The target is an XRE family transcriptional regulator from Pseudomonadota, or possibly one domain of it. Its binding site spans helices and adjoining loops, mixing small and nonpolar side chains with several arginines.

Target sequence: MTVDSFEISLPSSEEIRALIKEAGLTRAEAAALIHVPRRRLNRWVSPEDSMDYREMPLSAYELLLIKLNKHPIYKKVNSDH

Starting antibody Fv: VH: QVQLVQSGAEVKKPGSSVKVSCKASGGTFNSPLFSWVRQAPGQGLEWMGWIIQNYGGTNYAQKFQGRVIITADESSNTAYMELNSLKSEDTAVYYCAKPYVGDDDDDDDYYDDIIEIWGQGTMVTVSS VL: DIVLTQTPLSLPVSLGDQASISCRSSQSLDDGDGGYDLHWYLQKPGQSPKLLIYKASNRASGVPDRFSGSGSGTDFTLKISRVEAEDLGVYFCSQGIDMGILTFGAGTKLELK

Numbering runs sequentially along each chain. Antibody residues are marked VH or VL, and unmarked residues belong to the target. The structures are modeled, so every effect on binding is a prediction rather than a measurement.

## Variant 1: three VH positions

VH L33→D replaces a leucine resting against E29. It comes with VH D109→E, where the aspartate grazes K21 and R27, and VH Y110→L, where the tyrosine has no steady contact. Computed binding goes down relative to the starting design. No reliable pose emerges, though repulsion between the new VH D33 and E29 is a plausible contributor.

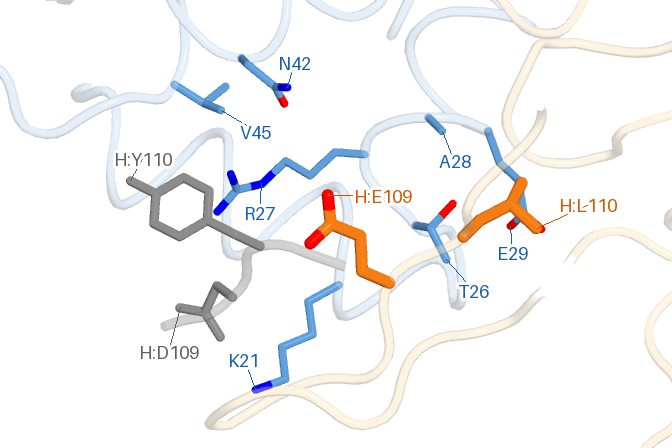
VH D109→E and VH Y110→L are overlaid on the earlier pose near K21, T26 and R27, with old side chains gray, new ones orange and target residues blue. These views use one predicted model apiece and draw its polar contacts as dashes; the text goes by what most predictions agree on, which may be fewer bonds.

## Variant 2: a glycine in CDR-L3

VL G100→L adds a side chain where glycine makes no lasting contact. Computed binding goes up sharply, and this becomes the running best. The leucine packs against A28, E29 and A32, while VL D30 gains a backbone hydrogen bond to R39. Small alanines leave a helix surface accessible, and the leucine probably helps by covering it.

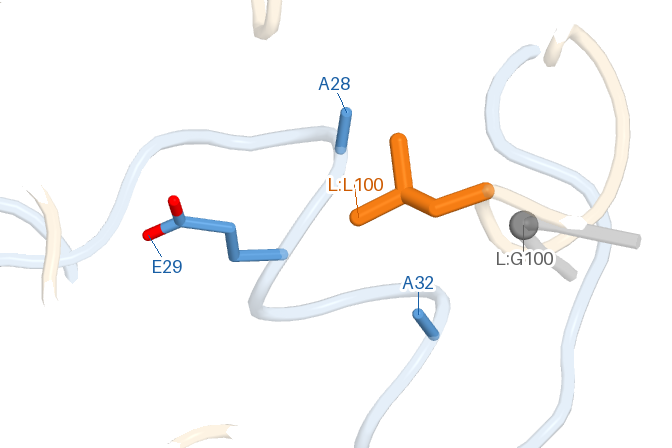
VL G100→L is shown with A28, E29 and A32.

## Variant 3: three loops

VH Y55→A removes a ring that touches A23, L25, L33 and L68 and hydrogen-bonds to the A23 backbone. VH D112→T removes a salt bridge to R38, and VL D31→N alters a residue whose backbone bonds to N42. The predicted effect is strongly negative. The alanine retains only L33 packing and a backbone bond to K76, and the other two barely reach the target. Lost nonpolar burial and lost charge pairing could both contribute.

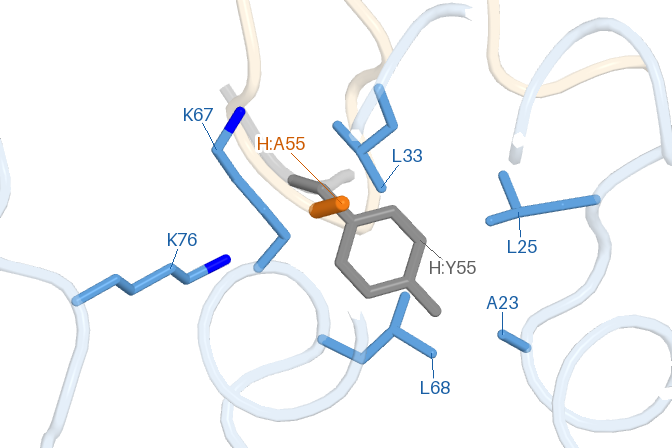
VH Y55→A is shown with A23, L25, L33 and L68.

## Variant 4: three aspartates

VH D105→R changes a residue without steady contact, and VL D37→Y one that brushes R38. VH D113→N neutralizes a side chain bonded to T26 but close to the like-charged E29. Computed binding is essentially unchanged, and the running best stays. The asparagine hydrogen-bonds to both T26 and E29, and the tyrosine bonds to and packs on R38. These attractive-looking contacts bring no net gain for the combination.

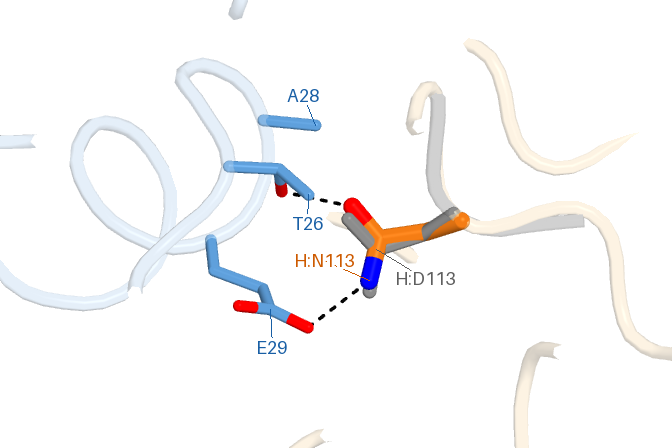
VH D113→N is shown with T26, A28 and E29.

## Variant 5: both CDR3 loops

VH D113→L replaces the same partner of T26 and E29, while VL I97→Y enlarges a residue skimming R38. Computed binding goes down. The tyrosine bonds to R39, but the leucine packs only on A28. Losing the hydrogen bond to T26, which asparagine preserves, may be part of the cost.

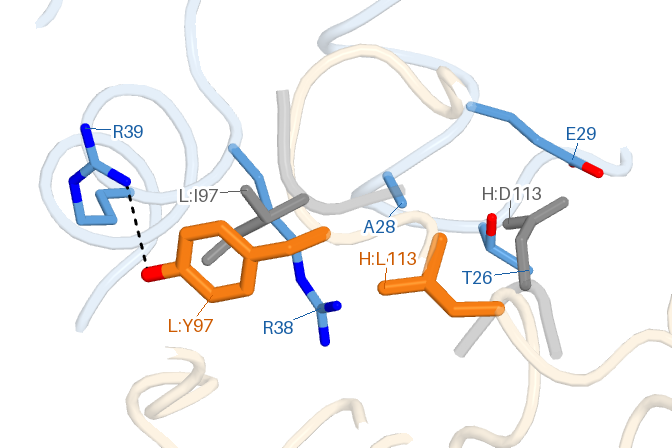
VH D113→L and VL I97→Y are shown with T26, A28, E29, R38 and R39.

## Variant 6: leucine and acid exchanges

VH L33→E and VL D98→L alter residues that lightly touch E29 and P37, respectively. The predicted effect is large and negative, with no dependable pose. As in variant 1, an acid at VH 33 may be repelled by E29, but neither variant isolates it.

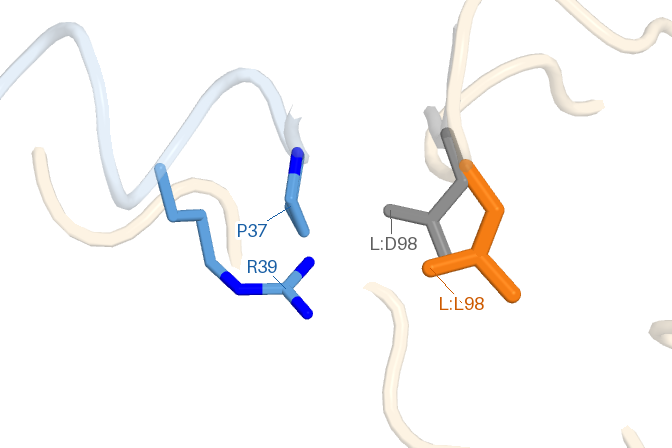
VL D98→L is overlaid on the earlier pose near P37 and R39.

## Variant 7: two conservative VL changes

VL D30→E lengthens a residue whose backbone bonds to R39, and VL M99→L replaces a methionine lying against A32, H35 and V36. Computed binding goes up, and both changes enter the running best. The glutamate only grazes R39, the leucine keeps H35 and V36, and VH Y111 gains a backbone-to-backbone bond with A28. Leucine, being less flexible than methionine, may cost less to hold in place, though the two changes share the credit.

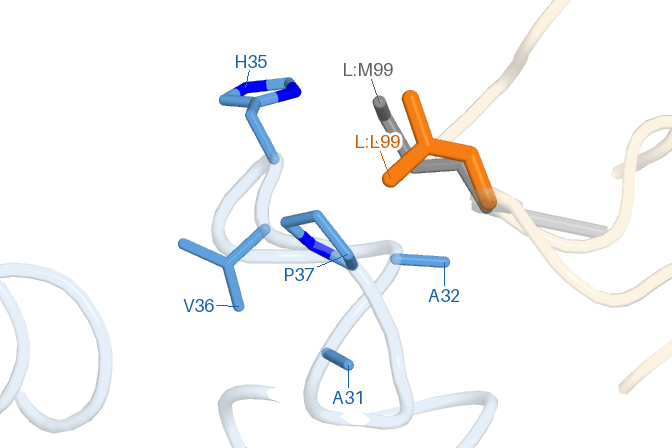
VL M99→L is shown with A32, H35 and V36.

## Variant 8: one larger, one smaller

VH D112→Y replaces the salt-bridge partner of R38, and VL L99→A trims the leucine on H35 and V36. Computed binding goes down steeply. The tyrosine barely meets T26, and the alanine touches A32 and H35 but misses V36. VH Y110 and VH Y111 also lose their backbone bonds to R27 and A28. New salt bridges, from VH D113 to R38 and VL D33 to R27, apparently cannot compensate.

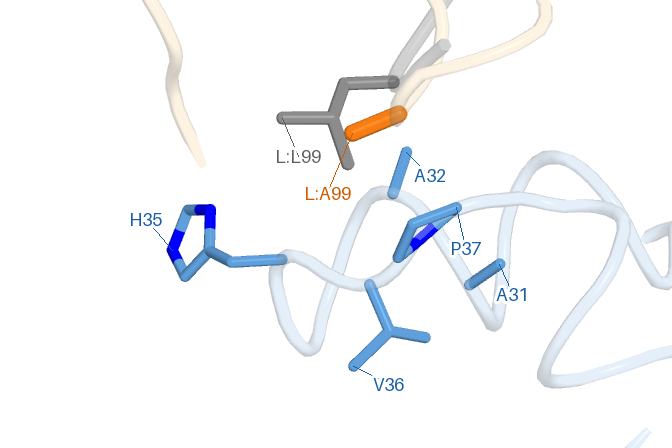
VL L99→A is shown with A32, H35 and V36.

## Variant 9: CDR-H1 and CDR-H3

VH S31→Q extends a serine bonded to E29, VH D107→N changes a residue with no stable contact, and VH D112→F replaces the acid paired with R38. The predicted effect is strongly negative. The asparagine bonds to R27, but the glutamine and phenylalanine make only glancing contacts, and VH Y111 and VH D113 lose their bonds to A28 and T26. Threonine, tyrosine and phenylalanine at VH 112 all accompany large losses, suggesting that its charge matters, although none is tested alone.

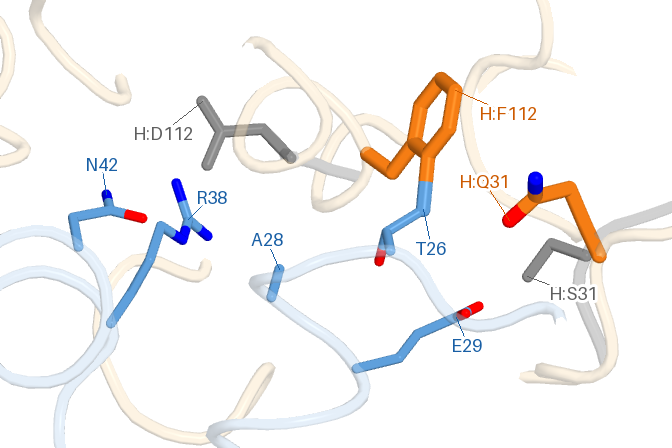
VH D112→F and VH S31→Q are shown with T26, E29 and R38.

## Variant 10: one methylene group

VH I114→V shortens a residue with no steady target contact. Computed binding goes down. The valine likewise stays clear of the target, yet VH D112 gains contacts with T26 and A28 while VH Y110 and VH Y111 lose their backbone bonds. The isoleucine probably supports the shape of CDR-H3.

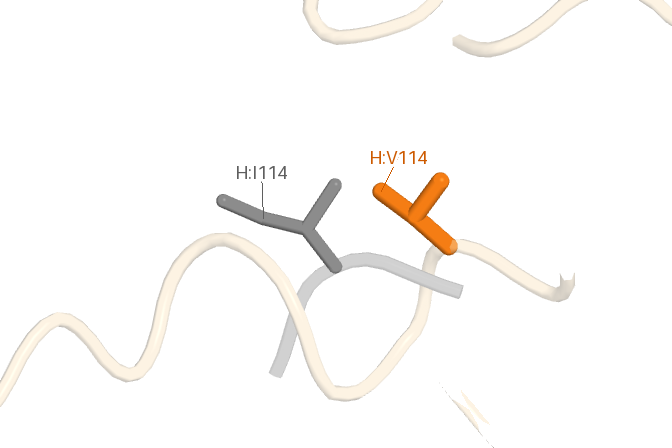
VH I114→V is shown with no target residue close enough to draw.

## Variant 11: VH 116 and VL 99

VH E116→Y changes a residue that does not engage the target, and VL L99→N puts an amide where leucine meets H35 and V36. The predicted effect is negative. The tyrosine finds no partner, the asparagine only skims its patch, and the CDR-H3 backbone bonds to R27 and A28 disappear again. An amide is probably a poor match for the nonpolar V36.

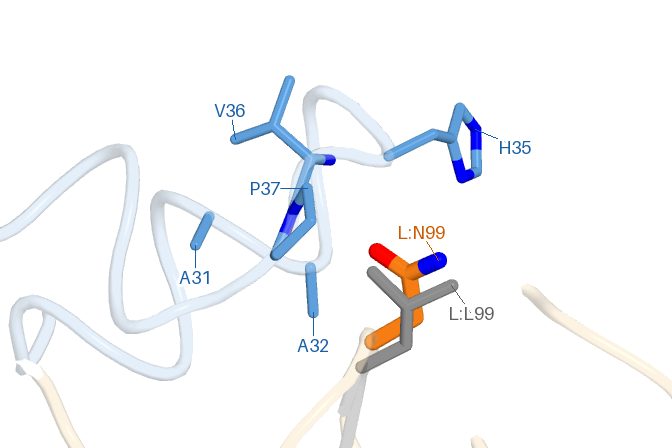
VL L99→N is shown with A31, A32, H35 and V36.

## Variant 12: rings removed and added

VH Y55→T removes the ring lying among A23, L25, L33 and L68. It is combined with VH P99→A, where proline grazes E29, and VL L100→F, where leucine covers A28, E29 and A32. Computed binding goes down sharply. No trustworthy pose is available to explain this, though disturbing two packing sites at once is a likely cause.

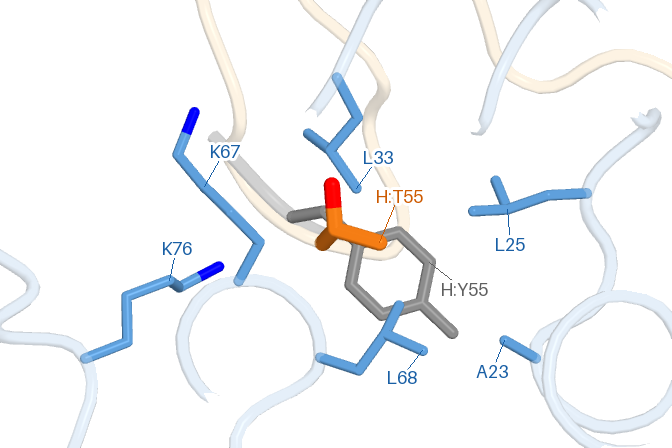
VH Y55→T is overlaid on the earlier pose near A23, L25, L33 and L68.

## Variant 13: small polar residues

VH N54→G removes a side chain that brushes K76, VL D33→N neutralizes one without steady contact, and VL G96→S alters a residue whose backbone bonds to R38. The predicted effect is positive, and all three changes join the running best. The glycine still brushes K76, the serine keeps the R38 bond, and the asparagine lightly touches R27 and N42. Such small contact differences do not explain the gain.

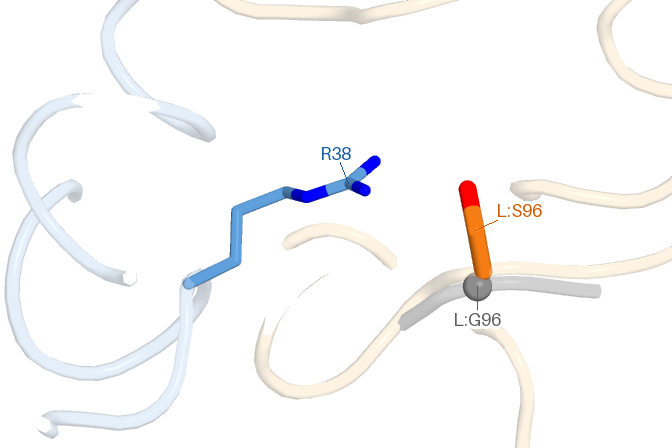
VL G96→S is shown with R38.

## Variant 14: around R38

VL D31→E lengthens the residue whose backbone bonds to N42. VL I97→F replaces an isoleucine that now packs on R38 and bonds to it through its backbone. Computed binding goes down. The glutamate trades the N42 bond for a salt bridge to R38, and the phenylalanine keeps its backbone bond but packs on R39 instead. R38 already pairs with VH D112, so another acid may add too little to offset the losses.

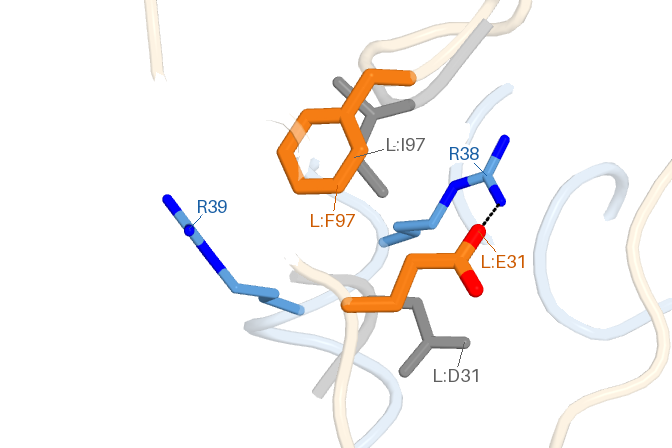
VL D31→E and VL I97→F are shown with R38 and R39.

## Variant 15: glutamine at VL 99

VL L99→Q alone replaces the leucine against H35 and V36. The predicted effect is negative. Glutamine packs on A32 and H35 but loses V36, and VL K55 sits near the like-charged R38. Together with the alanine and asparagine variants, this suggests a need for a nonpolar side chain long enough to reach V36.

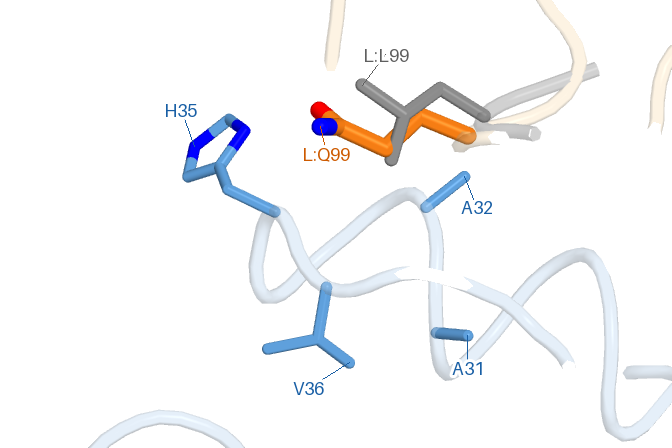
VL L99→Q is shown with A32, H35 and V36.

## Variant 16: two charges and a reversion

VH P32→D replaces a proline packed on L25 and E29. VH Y110→R replaces a tyrosine that rests on T26 and pairs backbones with R27, while VL S96→G reverts a residue whose backbone bonds to R38. Computed binding goes down by a wide margin. The glycine keeps its bond, but the aspartate barely touches the target, the arginine disengages and VH D113 loses T26. Each new charge may be repelled by its like, at E29 and R27.

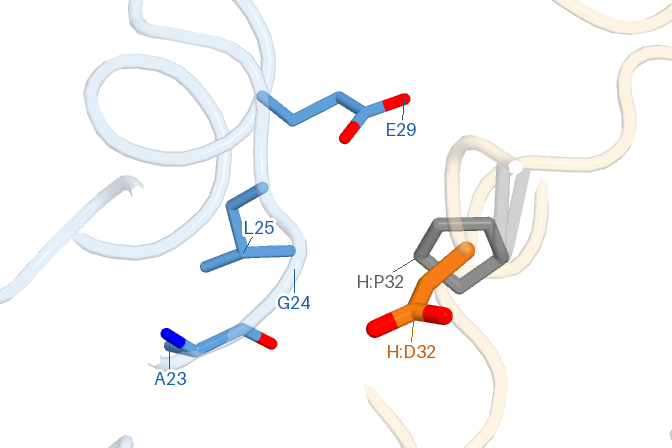
VH P32→D is shown with A23, G24, L25 and E29.

## Variant 17: three VL positions

VL N33→D restores an acid where asparagine grazes R27 and N42, and VL I97→L reshapes a side chain packed on R38. VL L100→G strips the leucine from A28, E29 and A32. The predicted effect is strongly negative. The aspartate forms a salt bridge to R27 and a bond to N42, but VL L97 no longer packs on R38 and the glycine barely touches A32. Given variant 2, uncovering that helix probably accounts for much of the loss.

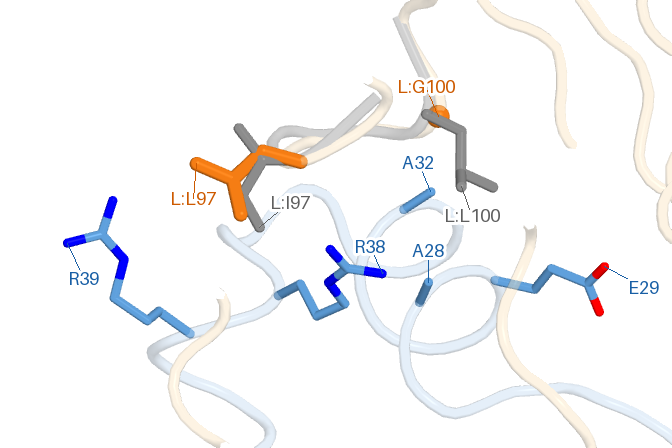
VL L100→G and VL I97→L are shown with A28, E29, A32 and R38.

## Variant 18: VL 33 alone

VL N33→D by itself charges the residue that lightly touches R27 and N42. Computed binding goes down. The aspartate only grazes N42, without the salt bridge seen in variant 17. The isolated change suggests that the asparagine contributes to the gain in variant 13, though the contacts do not show why.

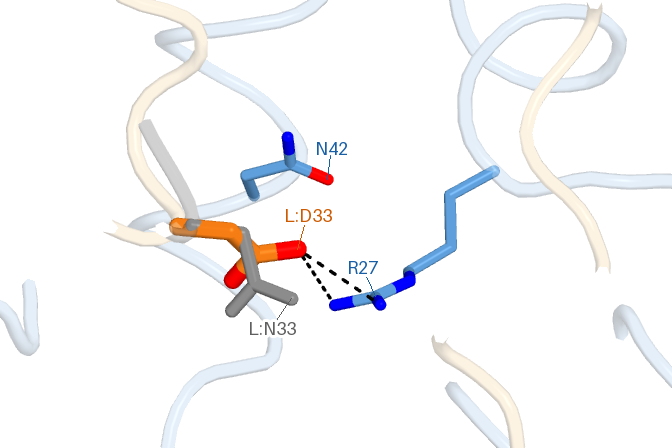
VL N33→D is shown with R27 and N42.

## What the target wants

The best design overall is variant 13, which carries VH N54→G, VL D30→E, VL D33→N, VL G96→S, VL M99→L and VL G100→L. Its modeled interface is confident, and its computed binding is far above that of the starting design.

Final sequence: VH: QVQLVQSGAEVKKPGSSVKVSCKASGGTFNSPLFSWVRQAPGQGLEWMGWIIQGYGGTNYAQKFQGRVIITADESSNTAYMELNSLKSEDTAVYYCAKPYVGDDDDDDDYYDDIIEIWGQGTMVTVSS VL: DIVLTQTPLSLPVSLGDQASISCRSSQSLEDGNGGYDLHWYLQKPGQSPKLLIYKASNRASGVPDRFSGSGSGTDFTLKISRVEAEDLGVYFCSQSIDLLILTFGAGTKLELK

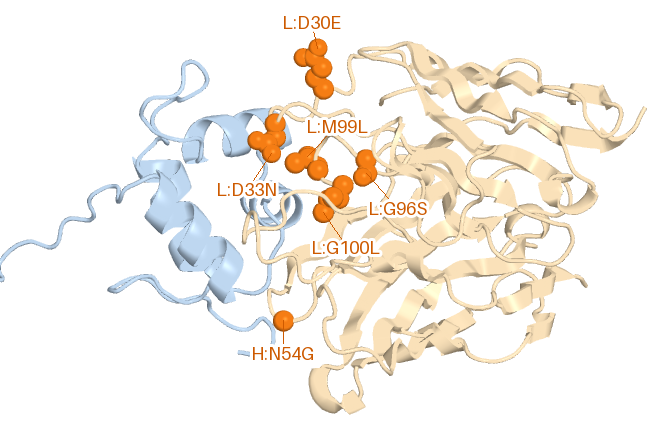
The final complex shows the target in pale blue, the binder in pale orange and side chains that differ from the start as orange spheres.

The predictions favor nonpolar cover for the target's exposed patches. Single changes support leucine at VL 100, over A28, E29 and A32, and at VL 99, against H35 and V36. They also favor asparagine over aspartate at VL 33, and isoleucine over valine at VH 114, where the role seems to be loop support.

Combined changes point, less firmly, to tyrosine at VH 55 for the patch around L25, L33 and L68, aspartate at VH 112 for R38, and a hydrogen-bonding side chain at VH 113 for T26. Designs that keep the backbones of VH Y110 and VH Y111 paired with R27 and A28 tend to fare better.

The predictions argue against acids at VH 32 or VH 33 near E29, small or polar residues at VL 99, and giving up close packing for an extra salt bridge.